Tuning an antibody against a bacterial DUF5615 protein

The starting design is an antibody Fv that sits against a helix and neighbouring loop of a bacterial DUF5615 domain-containing protein. All structures and outcomes here are computed predictions, and none comes from measured binding.

Target sequence: MTVLLDENIPRKLKWRLIERGIEVVTVPEREWAGVKNGELLRRAEDEFDVLLTMDQGIEHQRNIASQALGIVIVVAPNNEYETLLPLVPEMEVALRQVKTGTVVFVVA

Starting design: VH: EVQLQQPGPVLVKPGPSVKISCKASGFTFTKVYIHWVKQSHGKSLEWIGLVDPANGKTYYNQQFKGKATLTVDTSSSTAYMDLNSLTSEDSAVYYCTRSIKLSGVILVWGTGTTVTVSS VL: QIVLTQSPALMAASPGEKVTITCSVSSSVKTDNFHWYQQKSETSPKPWIYGASTLASGVPVRFSGSGSGTSYSLTISSMEAEDAATYYCQQNSGYQFTFGGGTKLEIK

Folding the sequences together gives this model.
């Protein structure tokens, strides 16, 4: 299972997920920084199994059920590393369980 | 729980070969790269090569081509390194390790196997 | 092949001293492909700093990493006895993995 980490999630969080055995690549590492949600989803489904993001607007993008991509949306007061770090165990569970064409939420 | 288990010390004579196992547990064997690393006594780490357990494909450090052969047995989740034509220069600790394929970071190191080639 | 050159090869520091270990890379590498490991006597190396600057879980905050391209460093802001170890840098560009020669750090 291969995860794309959206650029609204701090890069340090990638290494916490990697420590748990999750293959993670960031949007900037892929050179996709600034790519809009519709195009991001189209590119991501070709190369990744799951998108991990804080952008709740992704839920309202085109029909997600027809995509080869699972989506995990993190809902938190801010995107600071210290705020997101306690959620890493729940992110791991969600990432391992999400099915293609579905959306799962991880809420602080 | 040990994720990469290697045998204890081995004592061998110059000339023949030795095959070292690396038994994986606690992760999906085909989702990582398995590496082998040589550490001579009190010296630096030398990367020997890697194998992709999903397809058996290998990549070697040029210095170890012809010396080391890396294989996997996916049915037993075991990686192997075969060292041929043993000399005293081959006396070292050998680690198997695993990395995430996309990021390449080496997360877990095996227990290490000390190979002693005595004349 | 990409060569990593660590400096110094051997050093000693008193408790409380600032320590800096450098790693020079023969060709520019991405920071996400550059890492540090700690090895204590008779044990396997441990991941220490990921992607040049992100501490592995459990690493004391007195450690930091920095650098990019061809020049990287590991810093201990205040030396403690437990920090005595050998430190290795490592890069993983393409399907080639190389290690630095190591820096043995001793306590005075």
């Amino acid at each position: 299972m291969t995860v794309l980490l959206d650029e609204n999630i701090p890069r340090k969080l990638k290494w916490r997920l990697i420590e748990r055995g999750i293959e993670v690549v960031t949007v900037p590492e892929r050179e996709w920084a600034g790519v809009k949600n519709g195009e991001l989803l189209r590119r991501a489904e070709d190369e990744f199994d799951v998108l991990l993001t804080m952008d709740q607007g992704i839920e309202h993008q085109r029909n997600i059920a027809s995509q080869a991509l699972g989506i995990v949306i993190v809902v938190a007061p801010n995107n600071e590393y210290e705020t997101l770090l306690p959620l890493v165990p729940e992110m791991e569970v969600a990432l391992r369980q999400v099915k293609t064409g579905t959306v799962v939420f991880v809420v602080a | 729980e040990v994720q990469l288990q290697q045998p204890g010390p081995v004592l061998v004579k110059p000339g023949p070969s030795v095959k070292i196992s690396c038994k994986a547990s606690g992760f999906t064997f085909t989702k990582v790269y398995i590496h082998w690393v040589k550490q001579s006594h009190g010296k630096s780490l030398e990367w020997i090569g890697l194998v992709d357990p999903a397809n058996g494909k290998t990549y070697y450090n040029q210095q170890f081509k012809g010396k080391a052969t890396l294989t996997v047995d996916t049915s037993s989740s075991t990686a192997y390194m075969d060292l041929n034509s043993l000399t005293s220069e081959d006396s070292a600790v050998y680690y198997c390790t695993r990395s995430i394929k996309l990021s390449g970071v080496i997360l877990v190191w095996g227990t290490g196997t000390t190979v002693t080639v005595s004349s | 092949q990409i060569v990593l050159t660590q400096s110094p090869a051997l050093m000693a520091a008193s408790p409380g001293e600032k320590v800096t270990i450098t790693c020079s890379v023969s060709s520019s590498v991405k920071t996400d492909n550059f890492h540090w490991y700690q090895q204590k006597s008779e044990t396997s190396p441990k991941p220490w700093i990921y992607g040049a600057s992100t501490l592995a879980s459990g690493v004391p905050v007195r450690f930091s990493g920095s650098g990019s391209g061809t020049s990287y460093s590991l810093t201990i802001s205040s030396m403690e006895a437990e920090d005595a170890a050998t430190y290795y840098c490592q890069q993983n560009s393409g399907y080639q993995f190389t290690f630095g020669g190591g820096t043995k750090l001793e306590i005075k």

Numbering is sequential along each chain. Antibody residues carry VH or VL, and residues without a chain label belong to the target.

The light chain covers the helix. VL Asp32 forms salt bridges with Arg11 and Lys14, and joins VL His35, VL Tyr50 and VL Thr54 around Trp15. VL Tyr50 and VL Ser57 hydrogen-bond to Glu19. The third heavy-chain loop, CDR-H3, stretches from Trp15 across Ile18 to Gly21, Glu23 and Val25. Each variant is made from, and compared with, the best so far, called the working design.

1. Serine in place of VL Asp32, with tryptophan in place of VL Leu55, scores far below the starting design. The short, neutral serine gives up both salt bridges and only grazes Trp15. VL Trp55 simply keeps the backbone hydrogen bond to Arg16, so the lost charge pairing is the likelier cause.

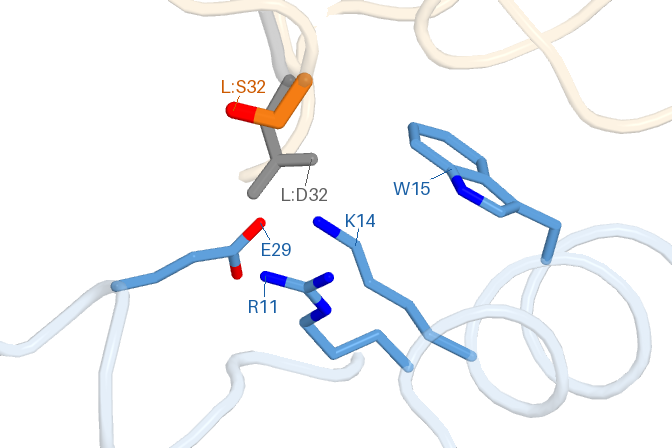
Serine in place of VL Asp32 near Arg11, Lys14, Trp15 and Glu29, with the old side chain gray, the new one orange and target residues blue. Each close-up shows one of several predicted models, with close polar atoms joined by dashes; some don't hold up in repeat predictions, and the text doesn't count them.

2. Tyrosine in place of VH Leu107, arginine in place of VL Lys30 and serine in place of VL Thr54 together score below the working design. The tyrosine still rests on Ile18 and the arginine finds no stable partner, while serine, a methyl group smaller than threonine, keeps Trp15 but loses Lys12. Elsewhere, VH Lys31 gains a salt bridge to Asp49, but the bridge to Lys14 and one backbone bond to Glu23 disappear.

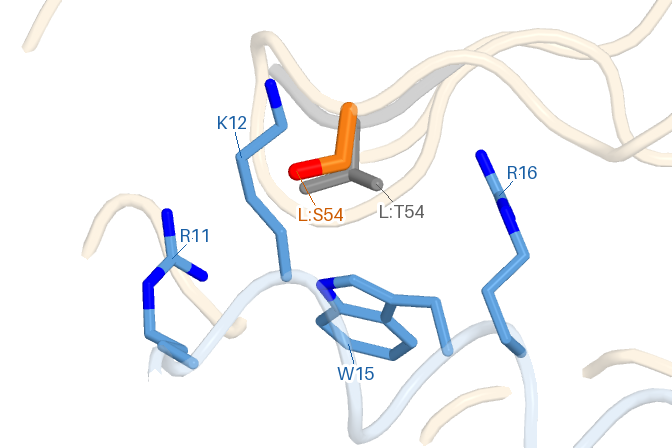
Serine in place of VL Thr54, beside Lys12 and Trp15.

3. With asparagine in place of VL Tyr50 and alanine in place of VL Gly51, the variant scores far below the working design. The tyrosine lies against Trp15 and bonds to Glu19, and the glycine backbone bonds to Arg11. The variant cannot be placed reliably, so its contacts are unknown, though losing the aromatic ring is a plausible cost.

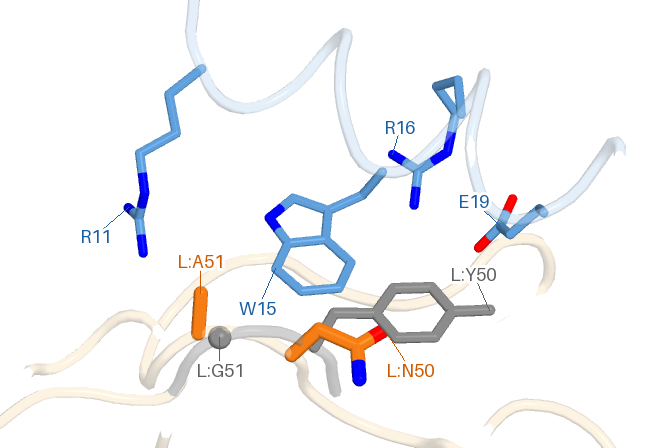
Asparagine in place of VL Tyr50 and alanine in place of VL Gly51, with Arg11, Trp15 and Glu19.

4. Tyrosine in place of VH Ile100 scores above the working design. It keeps the packing against Ile18, Gly21 and Glu23 and adds a hydrogen bond to the Ile18 backbone, while VH Val105 now also reaches Ile18. A closer fit around the end of the helix probably explains the gain, and the mutation is carried forward.

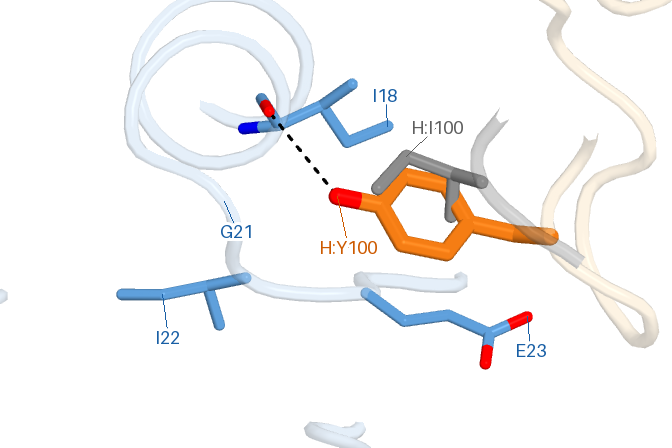
Tyrosine in place of VH Ile100, with Ile18, Gly21, Ile22 and Glu23.

5. Arginine in place of VH Tyr100 and aspartate in place of VL Ser57 score far below the new working design. No dependable pose emerges. Arginine brings a charge to a partly nonpolar patch, and aspartate puts an acid where serine bonds to the acidic Glu19. Either could be responsible.

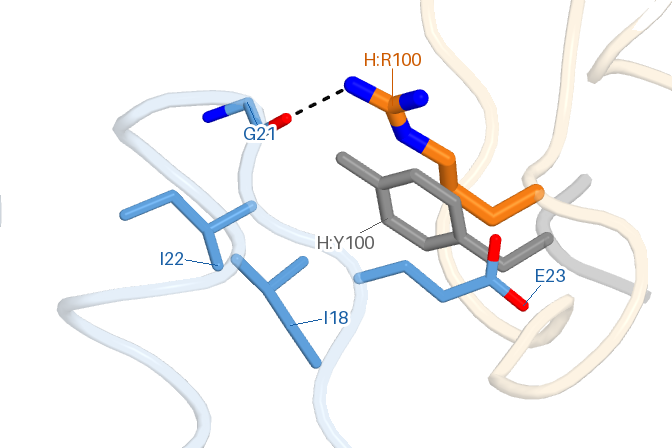
Arginine in place of VH Tyr100, with Ile18, Gly21 and Glu23.

6. A variant with leucine in place of VL Lys30, asparagine in place of VL Gly51 and aspartate in place of VL Ser57 scores far below the working design. Leucine cannot keep the salt bridge that VL Lys30 now makes with Glu31, asparagine adds bulk near Trp15, and aspartate may repel Glu19. These remain chemical guesses, since the variant's placement is uncertain.

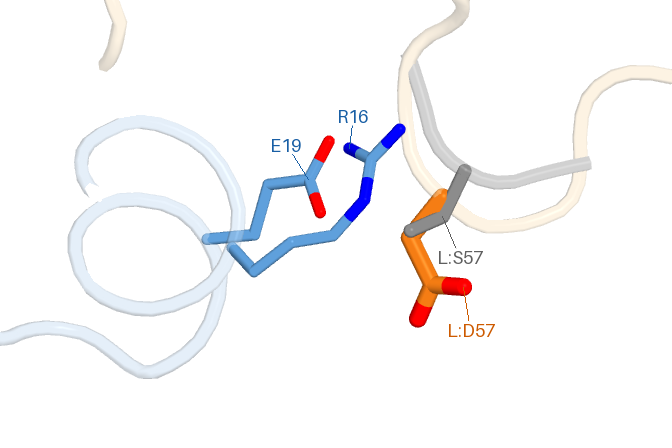
Aspartate in place of VL Ser57, with Arg16 and Glu19.

7. Combining leucine in place of VH Tyr100, glycine in place of VL Asp32 and threonine in place of VL Tyr50 puts the score far below the working design's. Leucine loses the bond to the Ile18 backbone but covers the same patch, plus Ile22. Glycine removes the bridges to Arg11 and Lys14, and threonine touches Trp15 without reaching Glu19. The light-chain losses look the more serious.

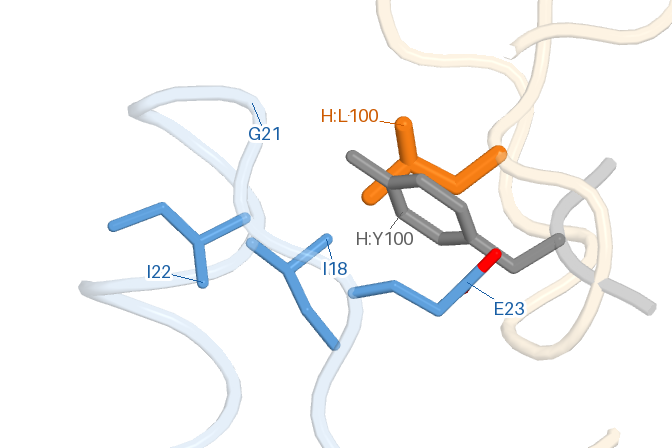
Leucine in place of VH Tyr100, beside Ile18, Gly21, Ile22 and Glu23.

8. Isoleucine in place of VH Val105 scores about level with the working design. Both branched, nonpolar side chains lie against Trp15 and Ile18, and the extra carbon finds no new partner. Valine stays.

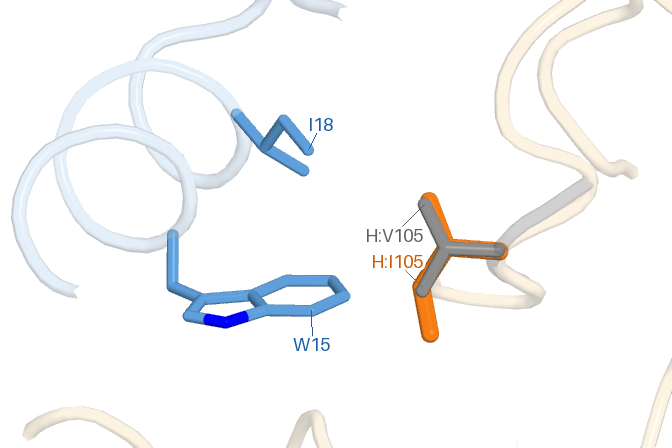
Isoleucine in place of VH Val105, next to Trp15 and Ile18.

9. Asparagine in place of both VH Ser103 and VH Leu107 scores below the working design. VH Asn103 does more than the serine, touching Ile18 and bonding to the Val24 backbone. However, VH Asn107 only brushes Ile18, VH Val105 loses it, and the bridge to Glu31 goes. The new hydrogen bond apparently does not make up for these losses.

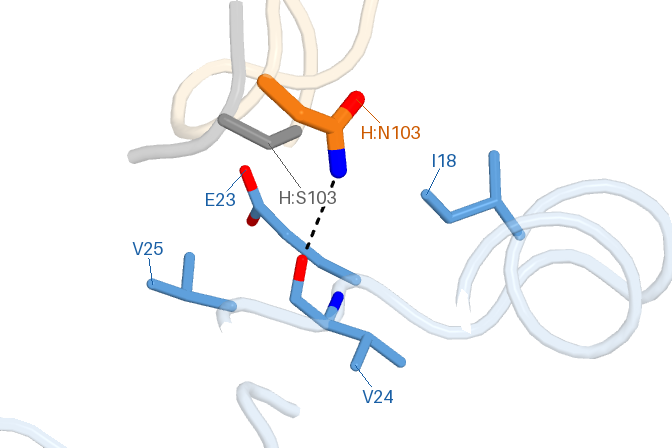
Asparagine in place of VH Ser103, with Ile18, Glu23, Val24 and Val25.

10. Arginine in place of VH Ser103, paired with glutamate in place of VL Tyr50, scores far below the working design. There is no trustworthy pose to inspect. Glutamate removes the ring beside Trp15 and may repel Glu19, while arginine may be too long for the serine's space.

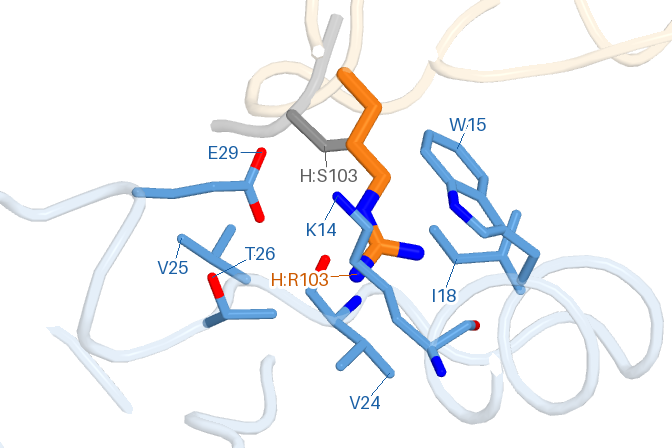
Arginine in place of VH Ser103, overlaid on the earlier design's pose near Lys14, Trp15, Ile18 and Val24.

11. Asparagine in place of VH Lys31 and leucine in place of VH Tyr100 score above the working design. Neither residue at VH position 31 makes lasting contact here. Leucine keeps Ile18, Gly21 and Glu23 but gives up the tyrosine's hydrogen bond, and a few contacts elsewhere vanish too. The contacts do not explain the gain, though they suggest that bond is dispensable. Both mutations are kept.

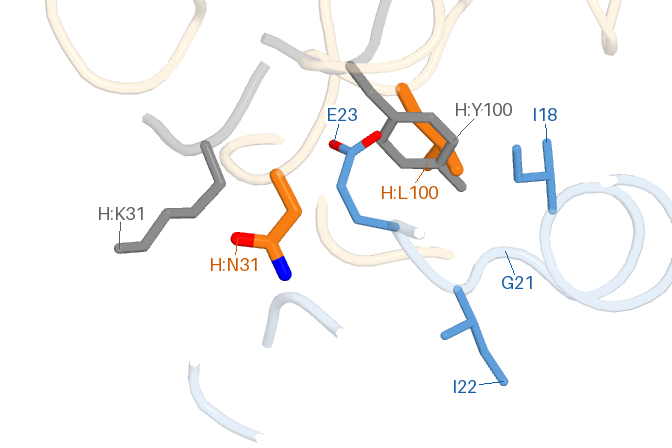
Leucine in place of VH Tyr100 and asparagine in place of VH Lys31, with Ile18, Gly21 and Glu23.

12. With serine in place of VH Leu102 and threonine in place of VL Tyr50, the score falls below the working design's. Serine adds hydrogen bonds to Glu23 and the Val24 backbone but abandons Val25, and threonine again misses Glu19. Polar groups must shed water to pair up, so the new bonds may be worth less than the contacts surrendered.

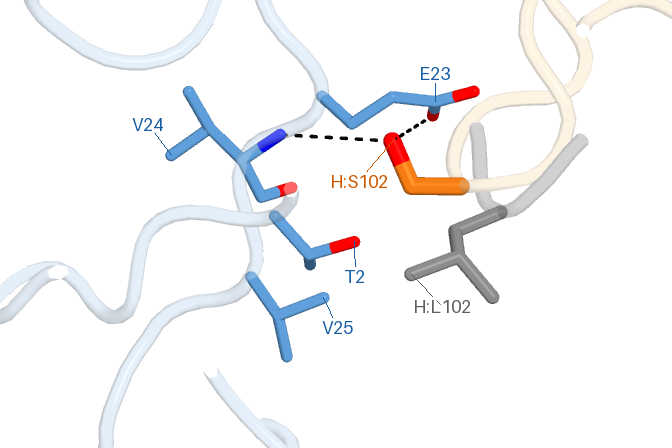
Serine in place of VH Leu102, near Thr2, Glu23, Val24 and Val25.

13. Serine in place of VL Asp32 plus aspartate in place of VL Ser57 scores far below the working design. The bridges to Arg11 and Lys14 are lost. VL Asp57 keeps its backbone bond to Glu19 but trades the side-chain bond for a close approach of like charges. In effect, an acid moves from a positive patch to a negative one, and both changes probably hurt.

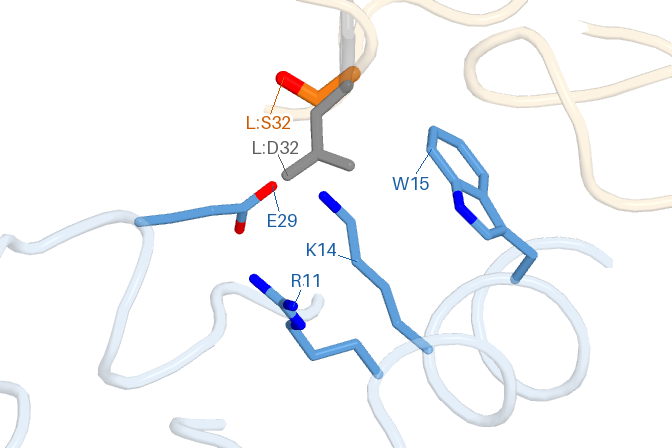
Serine in place of VL Asp32, with Arg11, Lys14, Trp15 and Glu29.

14. Isoleucine in place of VH Leu102, valine in place of VH Leu107 and tyrosine in place of VL Phe97 together score above the working design. Isoleucine preserves the contacts with Glu23 and Val25, valine rests on Glu19 instead of Ile18, and neither aromatic residue steadily touches the target. VH Leu100 gains Ile22 and VH Ser103 gains a hydrogen bond to Glu23, while light-chain backbone bonds to Arg11 and Arg16 are lost. CDR-H3 may be better seated, but no single mutation can be credited. All three are carried forward.

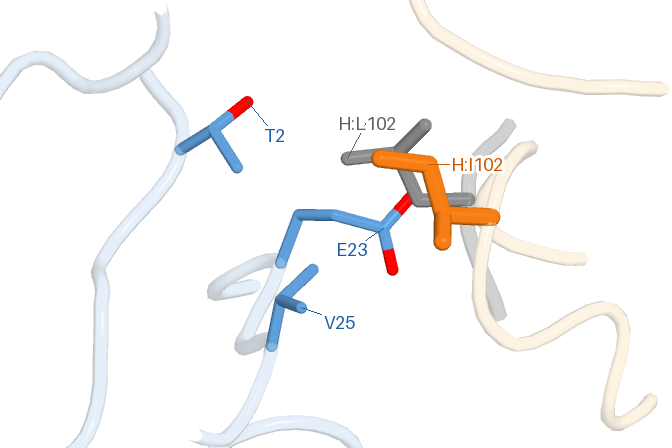
Isoleucine in place of VH Leu102, beside Thr2, Glu23 and Val25.

15. Glycine in place of VH Leu100 and aspartate in place of VH Val107 score far below the working design. Without a side chain, glycine leaves Ile18, Gly21 and Ile22 and hardly meets Glu23. Aspartate loses the valine's contact with Glu19, perhaps through repulsion. The backbone bonds to Arg11 and Arg16 return, but seem a poor exchange for that packing.

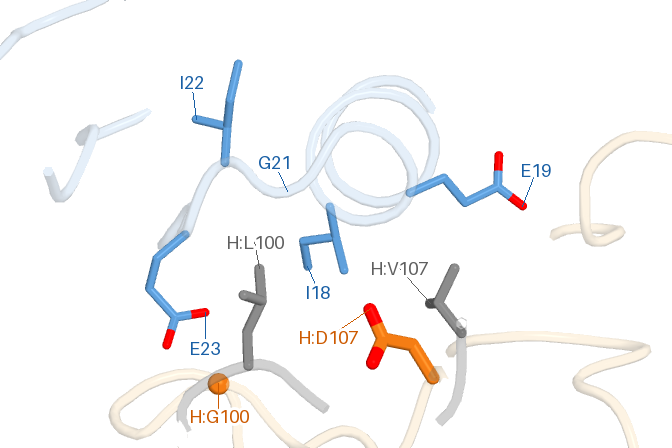
Glycine in place of VH Leu100 and aspartate in place of VH Val107, with Ile18, Glu19, Gly21 and Glu23.

16. A variant carrying aspartate in place of VH Ser103 and proline in place of VH Val105 scores far below the working design. The serine touches Ile18 and bonds to Glu23, and the valine lies on Trp15. The new contacts cannot be modelled with confidence, but aspartate may repel Glu23 and proline may distort the loop.

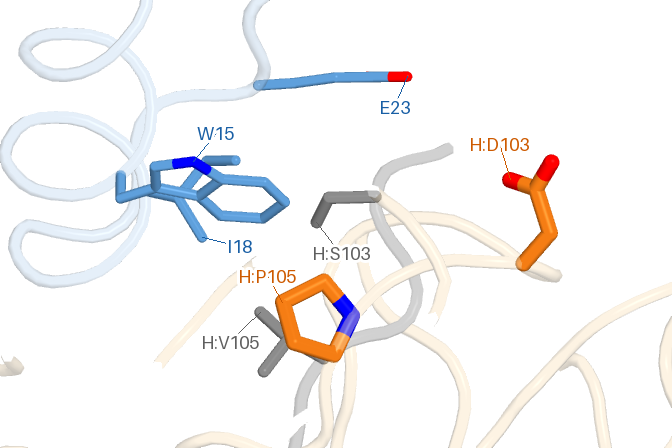
Aspartate in place of VH Ser103 and proline in place of VH Val105, with Trp15, Ile18 and Glu23.

17. Asparagine in place of VH Leu100 scores below the working design. It keeps Ile18 and Glu23 but loses Gly21 and Ile22, and VH Ser103 no longer bonds to Glu23. Because asparagine is roughly leucine's shape but polar, this single mutation suggests that the patch prefers a hydrophobic partner.

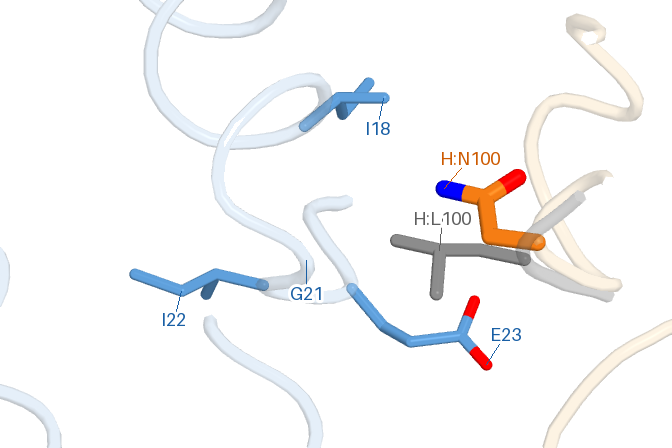
Asparagine in place of VH Leu100, with Ile18, Gly21, Ile22 and Glu23.

The best design overall is variant 14, which scores far above the start and has a confidently predicted interface. It differs from the start by VH Asn31, VH Leu100, VH Ile102, VH Val107 and VL Tyr97.

Final design: VH: EVQLQQPGPVLVKPGPSVKISCKASGFTFTNVYIHWVKQSHGKSLEWIGLVDPANGKTYYNQQFKGKATLTVDTSSSTAYMDLNSLTSEDSAVYYCTRSLKISGVIVVWGTGTTVTVSS VL: QIVLTQSPALMAASPGEKVTITCSVSSSVKTDNFHWYQQKSETSPKPWIYGASTLASGVPVRFSGSGSGTSYSLTISSMEAEDAATYYCQQNSGYQYTFGGGTKLEIK

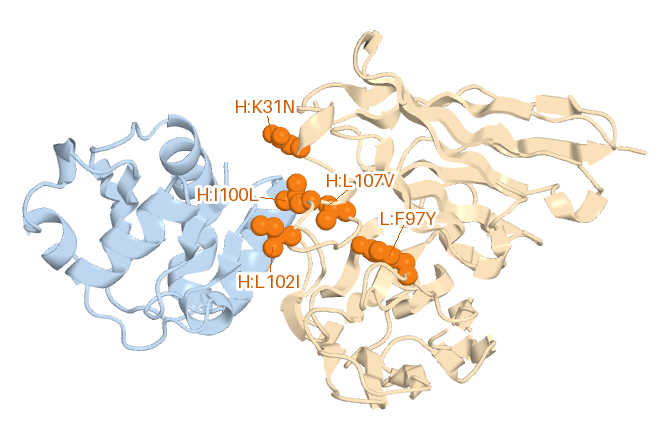
The final complex, with the target pale blue, the antibody pale orange and side chains that differ from the start as orange spheres.

Along the target's helix, the predictions favor an acid at VL 32 facing Arg11 and Lys14, a tyrosine at VL 50 spanning Trp15 and Glu19, and a small, neutral residue at VL 57. VL His35 and VL Thr54 complete the packing around Trp15. The light-chain preferences are inferred from combined mutations, so their individual weights are uncertain.

In CDR-H3, the predictions favor a sizeable hydrophobic side chain at VH 100, nonpolar ones at VH 102 and VH 107, and valine or isoleucine at VH 105. Serine at VH 103 and the loop's backbone supply hydrogen bonds to Glu23. They argue against placing acids near Glu19 or Glu23, removing the salt bridges to the helix, and trading nonpolar packing for extra hydrogen bonds.